# Nanobody mutants against a DUF4160 domain-containing protein

The target was a DUF4160 domain-containing protein from Azospirillum sp. TSO22-1.

Target sequence: MPTVHRQDGFRFYFYSHEPNEPAHVHVDRSGASAKVWLTPVQVAVNMGYSAHELTEVLRIVRGRREKLLEEWHGFFGTQG

Starting nanobody, numbered sequentially along the chain: QVQLQESGGGLVQAGGSLRLSCAASGNPVSDMHMGWYRQAPGKEREFVAAIITDGSTNYADSVKGRFTISRDNAKNTVYLQMNSLKPEDTAVYYCASDRGNYWGQGTQVTVSS

Backbone model:
Amino acid sequence: MPTVHRQDGFRFYFYSHEPNEPAHVHVDRSGASAKVWLTPVQVAVNMGYSAHELTEVLRIVRGRREKLLEEWHGFFGTQG
Amino acid sequence: QVQLQESGGGLVQAGGSLRLSCAASGNPVSDMHMGWYRQAPGKEREFVAAIITDGSTNYADSVKGRFTISRDNAKNTVYLQMNSLKPEDTAVYYCASDRGNYWGQGTQVTVSS
């Protein structure tokens, strides 16, 4: 599961075997996790983040959306 | 593809206990984050508990100390042990994973006073 970014204790990564879903990133910290779509940026699944924590996650993802999309297409485009 | 099936719901008196099961197929429960959610009539679905792939857990404040999420990798099943049940725990309970956009069909839990 490639890590694509780390910030403020959050780990941003892809699962290596989800080529048929819209572009998204998984975000883990301290036993909580979220799945966040990239087009547009919105939460798909929240597993234990507070509203404040989700706001921080979304801020980071929005700021890195273009880079995350480039990494997604580079990773899954070459596999598929 | 991941498929989830909840079971174990029912009618129980306040103070009682119930264990919900979520049988998964299509992917090992150890390889995905798993969660329980609930939805009461007229309300939005709310987070209850999660177990992360590394085995760590987290809970909504309203259920801490009363509910326990666990998994059995050999049976590919996630459980929600619910103790000290209250009428406000009455809801349809859903199992979910972060692999794909799959939800189970839900299982009704009704807590009578």
């Amino acid at each position: 599961m490639p890590t694509v970014h780390r910030q403020d204790g959050f780990r941003f990564y892809f699962y290596s075997h989800e080529p048929n879903e819209p572009a998204h990133v998984h975000v883990d910290r301290s036993g909580a996790s979220a799945k966040v779509w990239l087009t547009p940026v919105q939460v798909a699944v929240n597993m234990g983040y507070s509203a404040h924590e989700l706001t921080e996650v979304l801020r980071i993802v929005r700021g890195r959306r273009e880079k995350l999309l480039e990494e997604w297409h580079g990773f899954f485009g070459t596999q598929g | 593809q991941v498929q989830l099936q909840e079971s174990g719901g029912g009618l129980v008196q306040a103070g009682g206990s119930l264990r919900l099961s979520c049988a998964a197929s299509g992917n090992p429960v150890s390889d995905m984050h798993m969660g329980w959610y609930r939805q009461a009539p007229g309300k939005e679905r709310e987070f209850v508990a999660a177990i992360i792939t590394d085995g760590s857990t987290n809970y909504a404040d309203s259920v801490k100390g009363r509910f326990t999420i666990s998994r059995d990798n050999a049976k590919n099943t996630v459980y929600l042990q619910m103790n000290s049940l209250k009428p406000e725990d009455t809801a349809v309970y859903y199992c979910a994973s972060d692999r794909g956009n799959y939800w189970g069909q839900g299982t009704q839990v009704t807590v009578s006073s």

All structures and binding effects here were computed, not measured, so however plausible they seem, they remain predictions.

## N101→Q

N101→Q, in CDR3, made no real difference to predicted binding. Asparagine had only grazed target E21 and V45, while the longer glutamine rested against target W37. The new contact brought no clear benefit, and the starting design remained the incumbent.

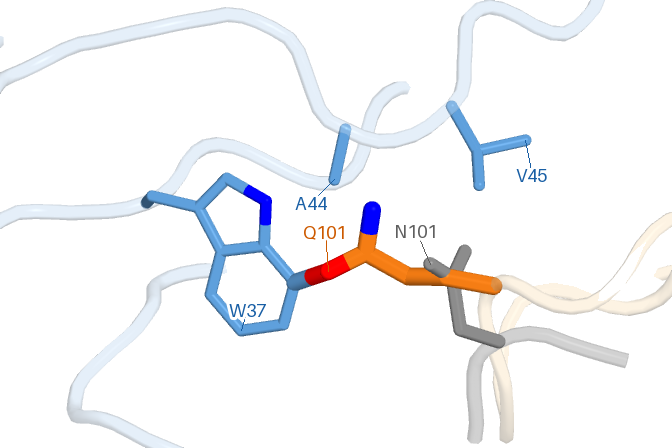
N101→Q near target W37, A44 and V45, with the old side chain gray, the new one orange and target residues blue. Each close-up shows one of several predicted models, with close polar atoms joined by dashes; the description keeps to bonds found in a majority of the models.

## D98→E

The D98→E mutant underperformed in silico. This CDR3 aspartate had hydrogen-bonded to target Y15 and lain against both Y15 and H26. Glutamate kept the charge but could not be placed reliably, suggesting that the reach of the side chain mattered.

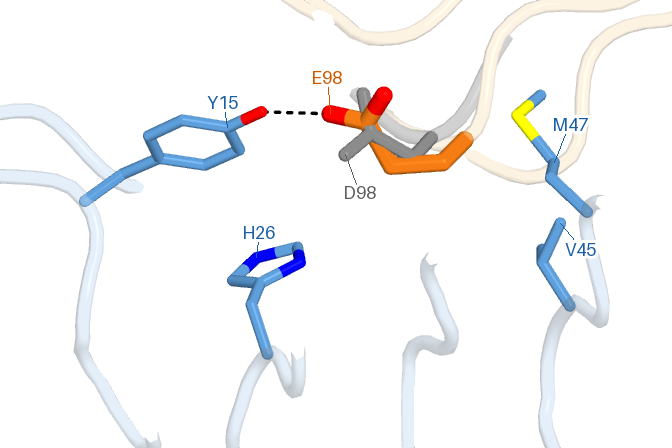
D98→E with target Y15, H26, V45 and M47.

## H33→F

With H33→F in CDR1, the nanobody was far less likely to bind, by the model. Histidine had hydrogen-bonded to target Y13, D28 and S33 and leaned on M47. No dependable pose emerged with phenylalanine, probably because its ring could not make those polar bonds.

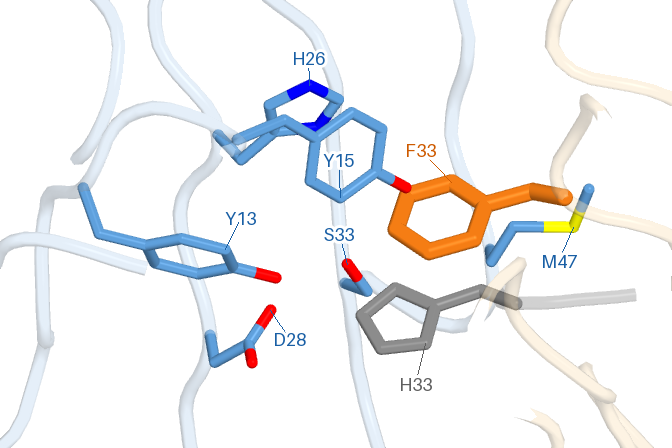
H33→F among target Y13, D28, S33 and M47.

## R99→N

R99→N was predicted to bind worse. The CDR3 arginine had lain against target Y15, and with asparagine the binding geometry became uncertain. A short, polar side chain may have been a poor substitute for arginine's long aliphatic stem beside an aromatic ring.

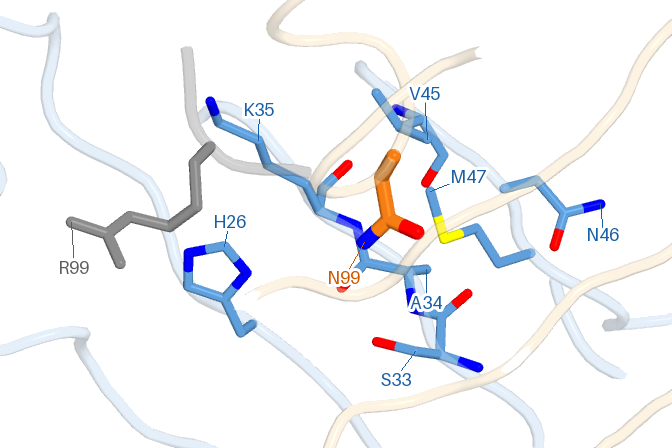
R99→N laid onto the incumbent's pose, with target H26, K35, V45 and M47.

## G100→N

G100→N left the modelled interaction about as strong as before. The backbone of this CDR3 glycine had hydrogen-bonded to target E21 and K35. Asparagine held no lasting contact, but neighboring binder N101 gained a bond to E21, perhaps compensating. Glycine stayed.

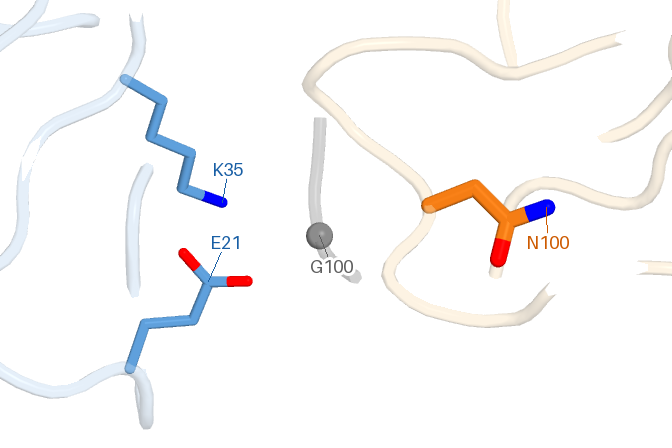
G100→N with target E21 and K35.

## G35→S

G35→S, in CDR1, was expected to hurt. Glycine had just brushed target M47, and the serine mutant had no trustworthy pose. There may have been too little room beside the methionine for even a small polar side chain.

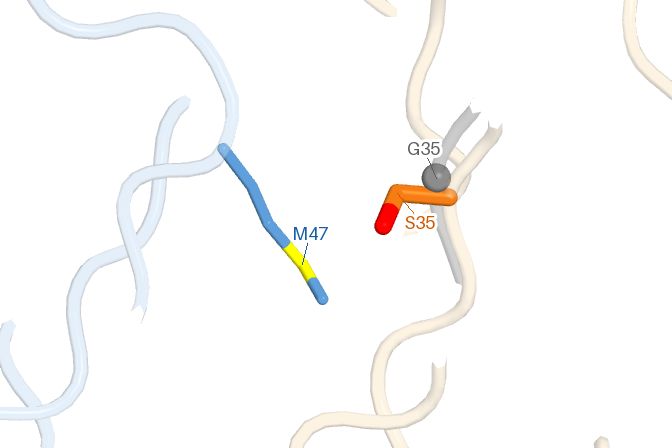
G35→S beside target M47.

## D31→Y

The model rated D31→Y level with the incumbent. At this CDR1 position, aspartate and tyrosine both only skimmed target Y15, so the added ring apparently found little to engage. The change was not kept.

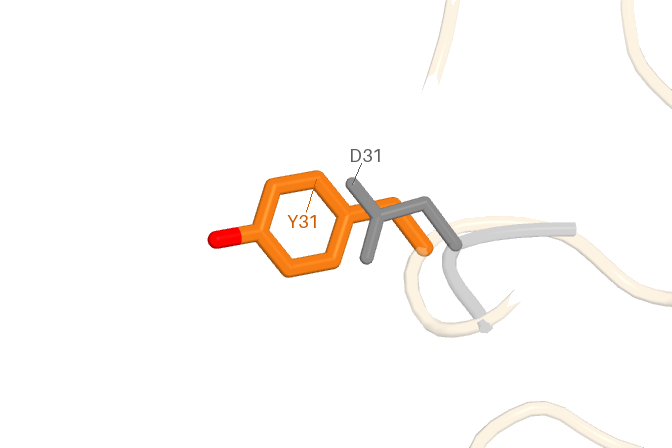
D31→Y, with no target residue near enough to be drawn.

## D98→F

The modelled interaction got much weaker with D98→F. Phenylalanine could not reproduce aspartate's hydrogen bond to target Y15, and the complex was no longer placed with confidence. As with glutamate, extra size beside target Y15 and H26 may also have counted against it.

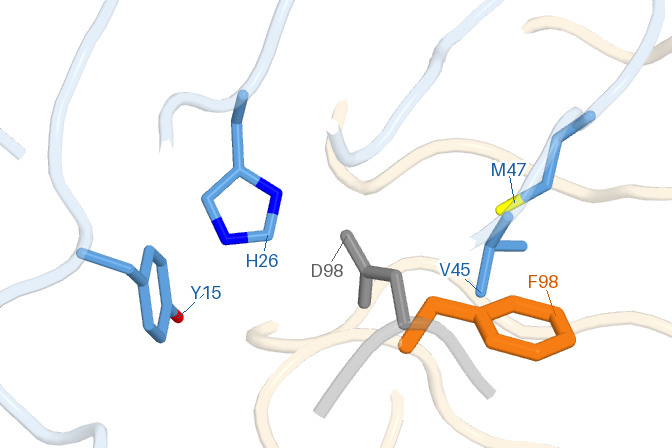
D98→F with target Y15, H26, V45 and M47.

## A50→W

A50→W, in CDR2, made binding less likely, by the model. Alanine's methyl group had sat against target M47, whereas tryptophan gave no reliable arrangement. Although methionine generally suits hydrophobic partners, an indole was probably too large for this spot.

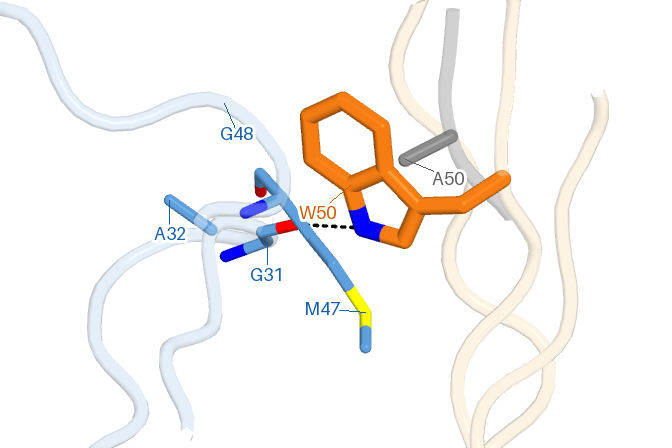
A50→W with target G31, A32, M47 and G48.

## N27→T

N27→T was expected neither to help nor to hurt. Neither side chain at this CDR1 position kept a consistent contact with the target, which likely explained the indifference. Asparagine was retained.

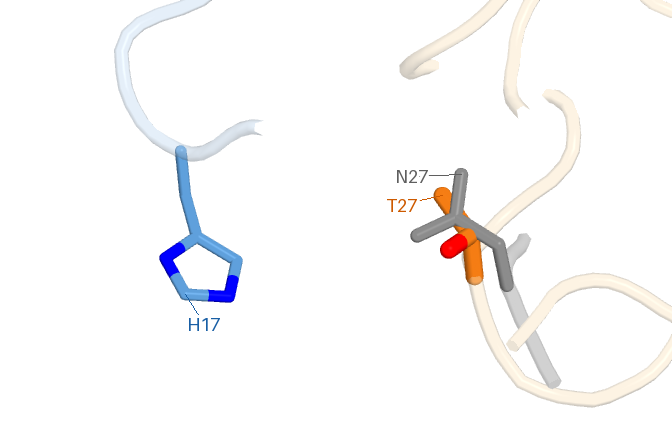
N27→T with target H17.

## S56→T

S56→T performed much like the incumbent in silico. The CDR2 serine had made only glancing contact with target G31, and threonine's extra methyl did not extend it. The starting design still stood.

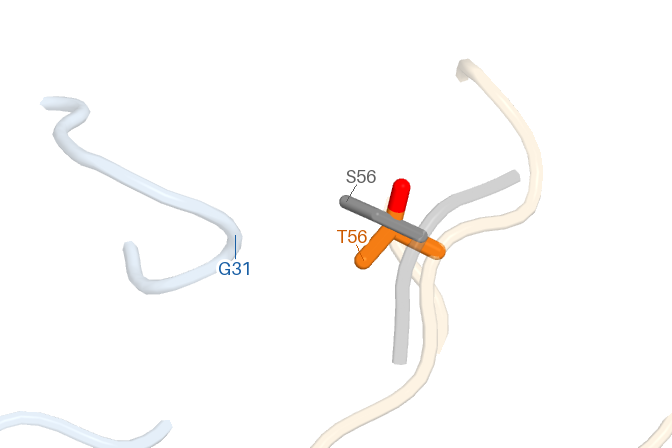
S56→T near target G31.

## D98→Y

D98→Y was predicted to bind far worse. Unlike phenylalanine, tyrosine offered a hydroxyl, yet it too gave no credible pose. A polar group at the far end of a large ring apparently could not replace the compact carboxylate that had bonded to target Y15.

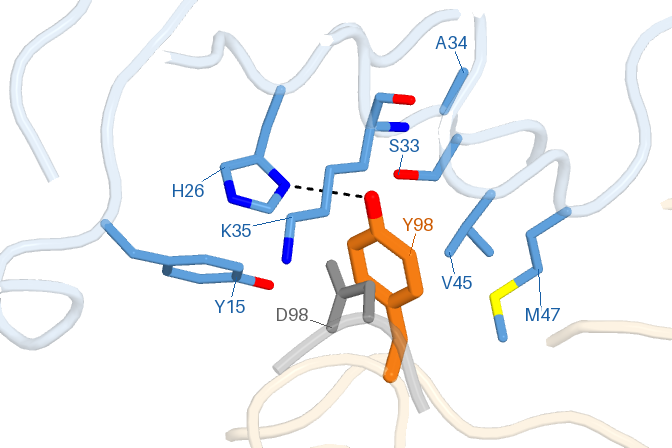
D98→Y with target Y15, H26, K35, V45 and M47.

## R99→M

R99→M outperformed the starting design in silico and became the incumbent. Methionine lay against target Y15, as arginine had. Given the asparagine result, a long side chain with nonpolar surface seemed to suit that ring, with no need for a positive charge.

Other contacts shifted too. The backbone of binder H33 gained a hydrogen bond to target Y15, binder T53 met target M1, and binder D98 traded its contact with target H26 for one with V45. Some of the benefit may have come from this resettling.

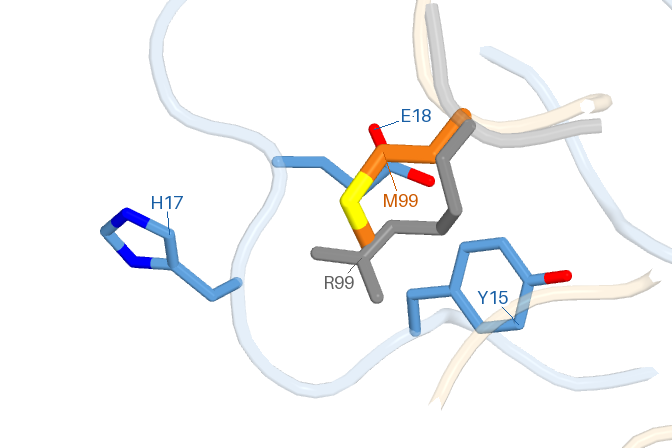
R99→M with target Y15, H17 and E18.

## G100→R

Added to the new incumbent, G100→R weakened the modelled interaction. Glycine's backbone hydrogen bond to target E21 gave way to simple contact between arginine and E21, while binder D98 lost touch with target M47. The opposite charges did not pay off. Since asparagine had been tolerated, arginine's bulk or charge may have disturbed the loop.

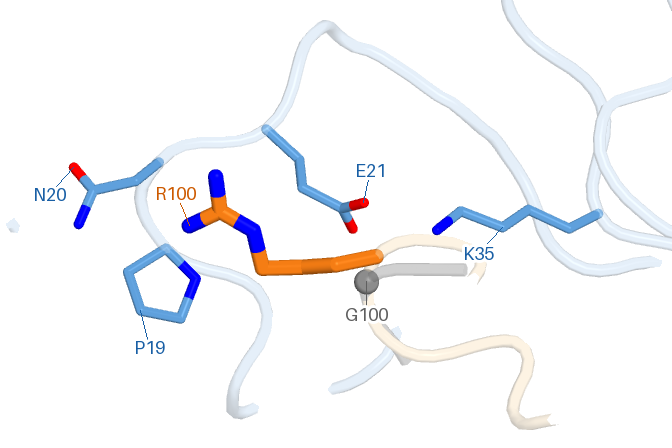
G100→R with target P19, N20, E21 and K35.

## H33→N

H33→N was predicted to bind far better, and it joined M99 in the incumbent. Asparagine kept histidine's hydrogen bonds to target Y13 and S33, the backbone bond to Y15 and the contact with M47. It gave up the bond to target D28 and the close packing with S33, but added a side-chain bond to Y15. Binder D98 also regained its contact with target H26.

Taken with the phenylalanine result, this suggested that the site favored hydrogen bonding over aromatic bulk. A small amide, able both to donate and to accept, plausibly fitted the surrounding hydroxyls better than imidazole.

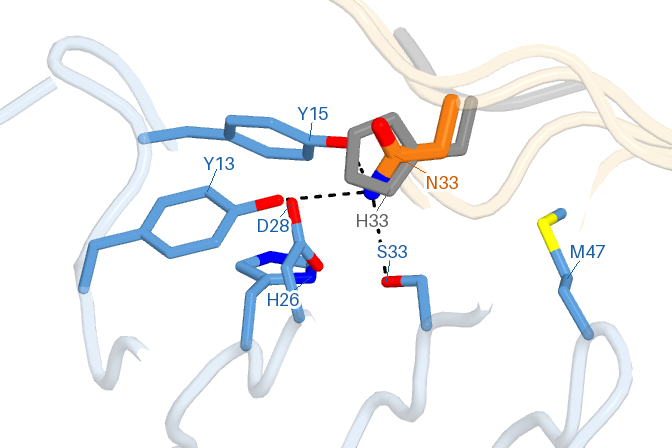
H33→N among target Y13, Y15, D28, S33 and M47.

## G35→T

The G35→T mutant underperformed badly in silico. Glycine's light touch on target M47 was replaced by an unresolved binding mode, as it had been with serine. Threonine's branched side chain presumably aggravated the same shortage of space.

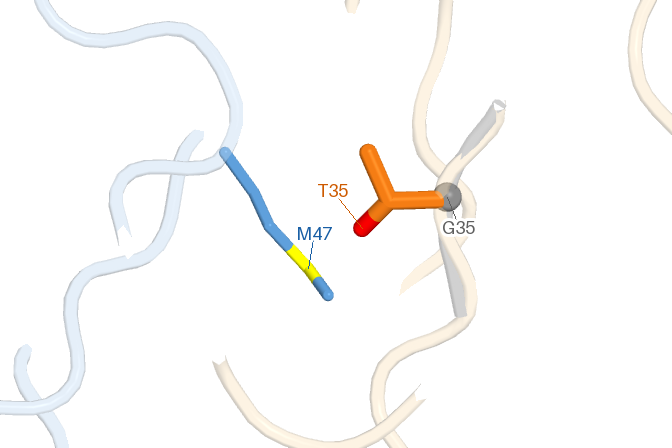
G35→T laid onto the incumbent's pose, beside target M47.

## D31→E

Predicted binding was essentially unchanged by D31→E. Both acids stayed at the fringe of target M1 and Y15. Together with the tyrosine mutant, this suggested a tolerant, peripheral position, and aspartate was left in place.

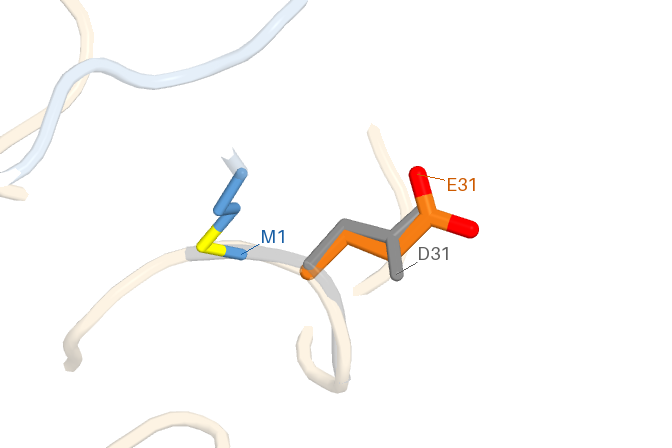
D31→E near target M1.

## N58→Y

N58→Y, in CDR2, was expected to hurt a great deal. Tyrosine kept asparagine's contacts with target G31 and A32 and also reached G48, but binder D98 lost its contact with target H26. The ring may have nudged the nanobody out of position, though the contacts alone did not explain so large a drop.

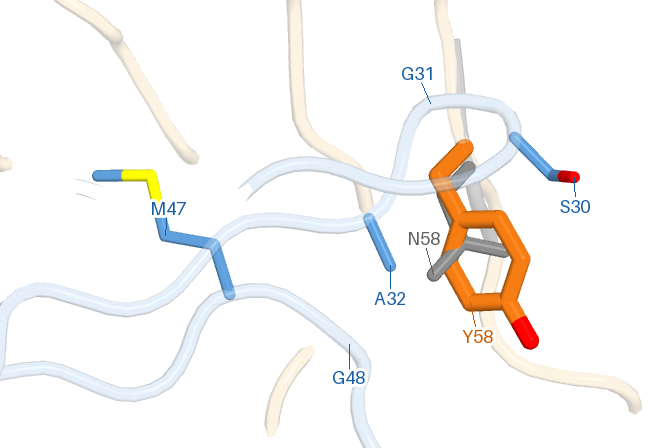
N58→Y with target G31, A32, M47 and G48.

## D98→M

D98→M was much less likely to bind, by the model. In the incumbent, aspartate had hydrogen-bonded to target Y15 and H26, and through its backbone to K35. Methionine spread across target Y15, S33, A34, K35, V45 and M47 but made none of those bonds.

Binder N33 also lost its side-chain bond to target Y15 and its contact with M47. In exchange it bonded to target D28 and nestled against S33, while binder S56 bonded to the backbone of target G31. These gains apparently could not replace the polar network around Y15. As with the other replacements for D98, a larger side chain fared worse.

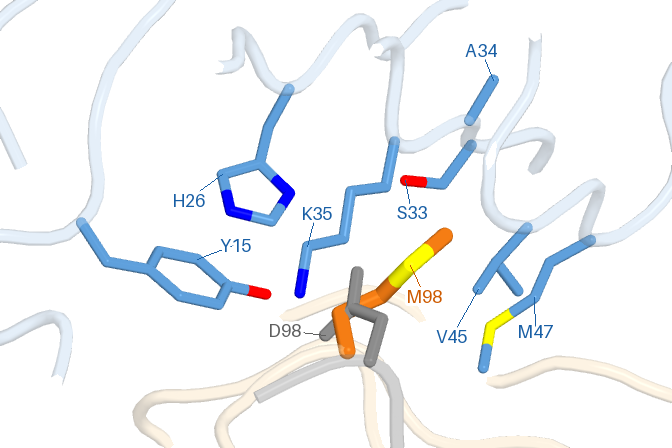
D98→M with target Y15, H26, S33, A34, K35, V45 and M47.

## The final design

The best design overall carried H33→N/R99→M. It was predicted to bind far better than the starting nanobody, with a confidently modelled interface.

Final sequence: QVQLQESGGGLVQAGGSLRLSCAASGNPVSDMNMGWYRQAPGKEREFVAAIITDGSTNYADSVKGRFTISRDNAKNTVYLQMNSLKPEDTAVYYCASDMGNYWGQGTQVTVSS

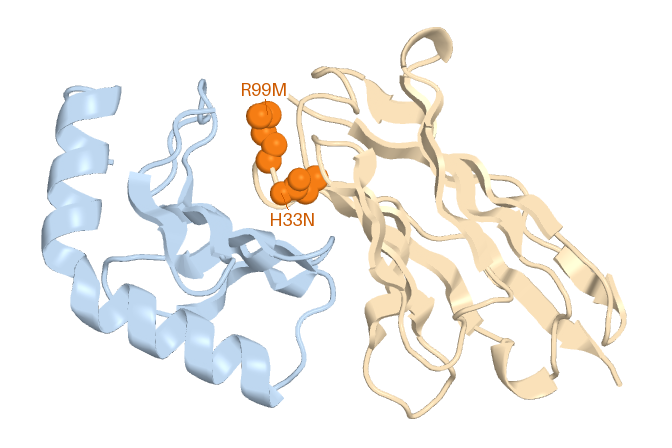
The final complex, with the target pale blue, the binder pale orange and the side chains that differ from the start as orange spheres.

## What this target wants from a binder

The predictions favored compact polar residues around target Y15. Binder N33 hydrogen-bonded to target Y13, Y15 and S33, and binder D98 to Y15 and H26. A long, nonpolar methionine at binder position 99 covered Y15, while the backbones of binder D98 and G100 bonded to target K35.

Around target M47, the model preferred small residues at binder G35 and A50. In the framework, binder F47 lay against target M47 and G48, and binder Y37 bonded to the backbone of target N46. Binder I52 and N58 met the target around G31, and binder T53 touched M1. F47, Y37, I52 and T53 were never varied, so their preferences remain open.

The predictions argued against enlarging binder D98, even with its charge preserved, and against phenylalanine at 33, serine or threonine at 35, large rings at 50 or 58, asparagine at 99 and arginine at 100. The changes tried at binder positions 27, 31, 56 and 101 mattered little. Overall, the model favored short, well-placed hydrogen bonds over extra bulk.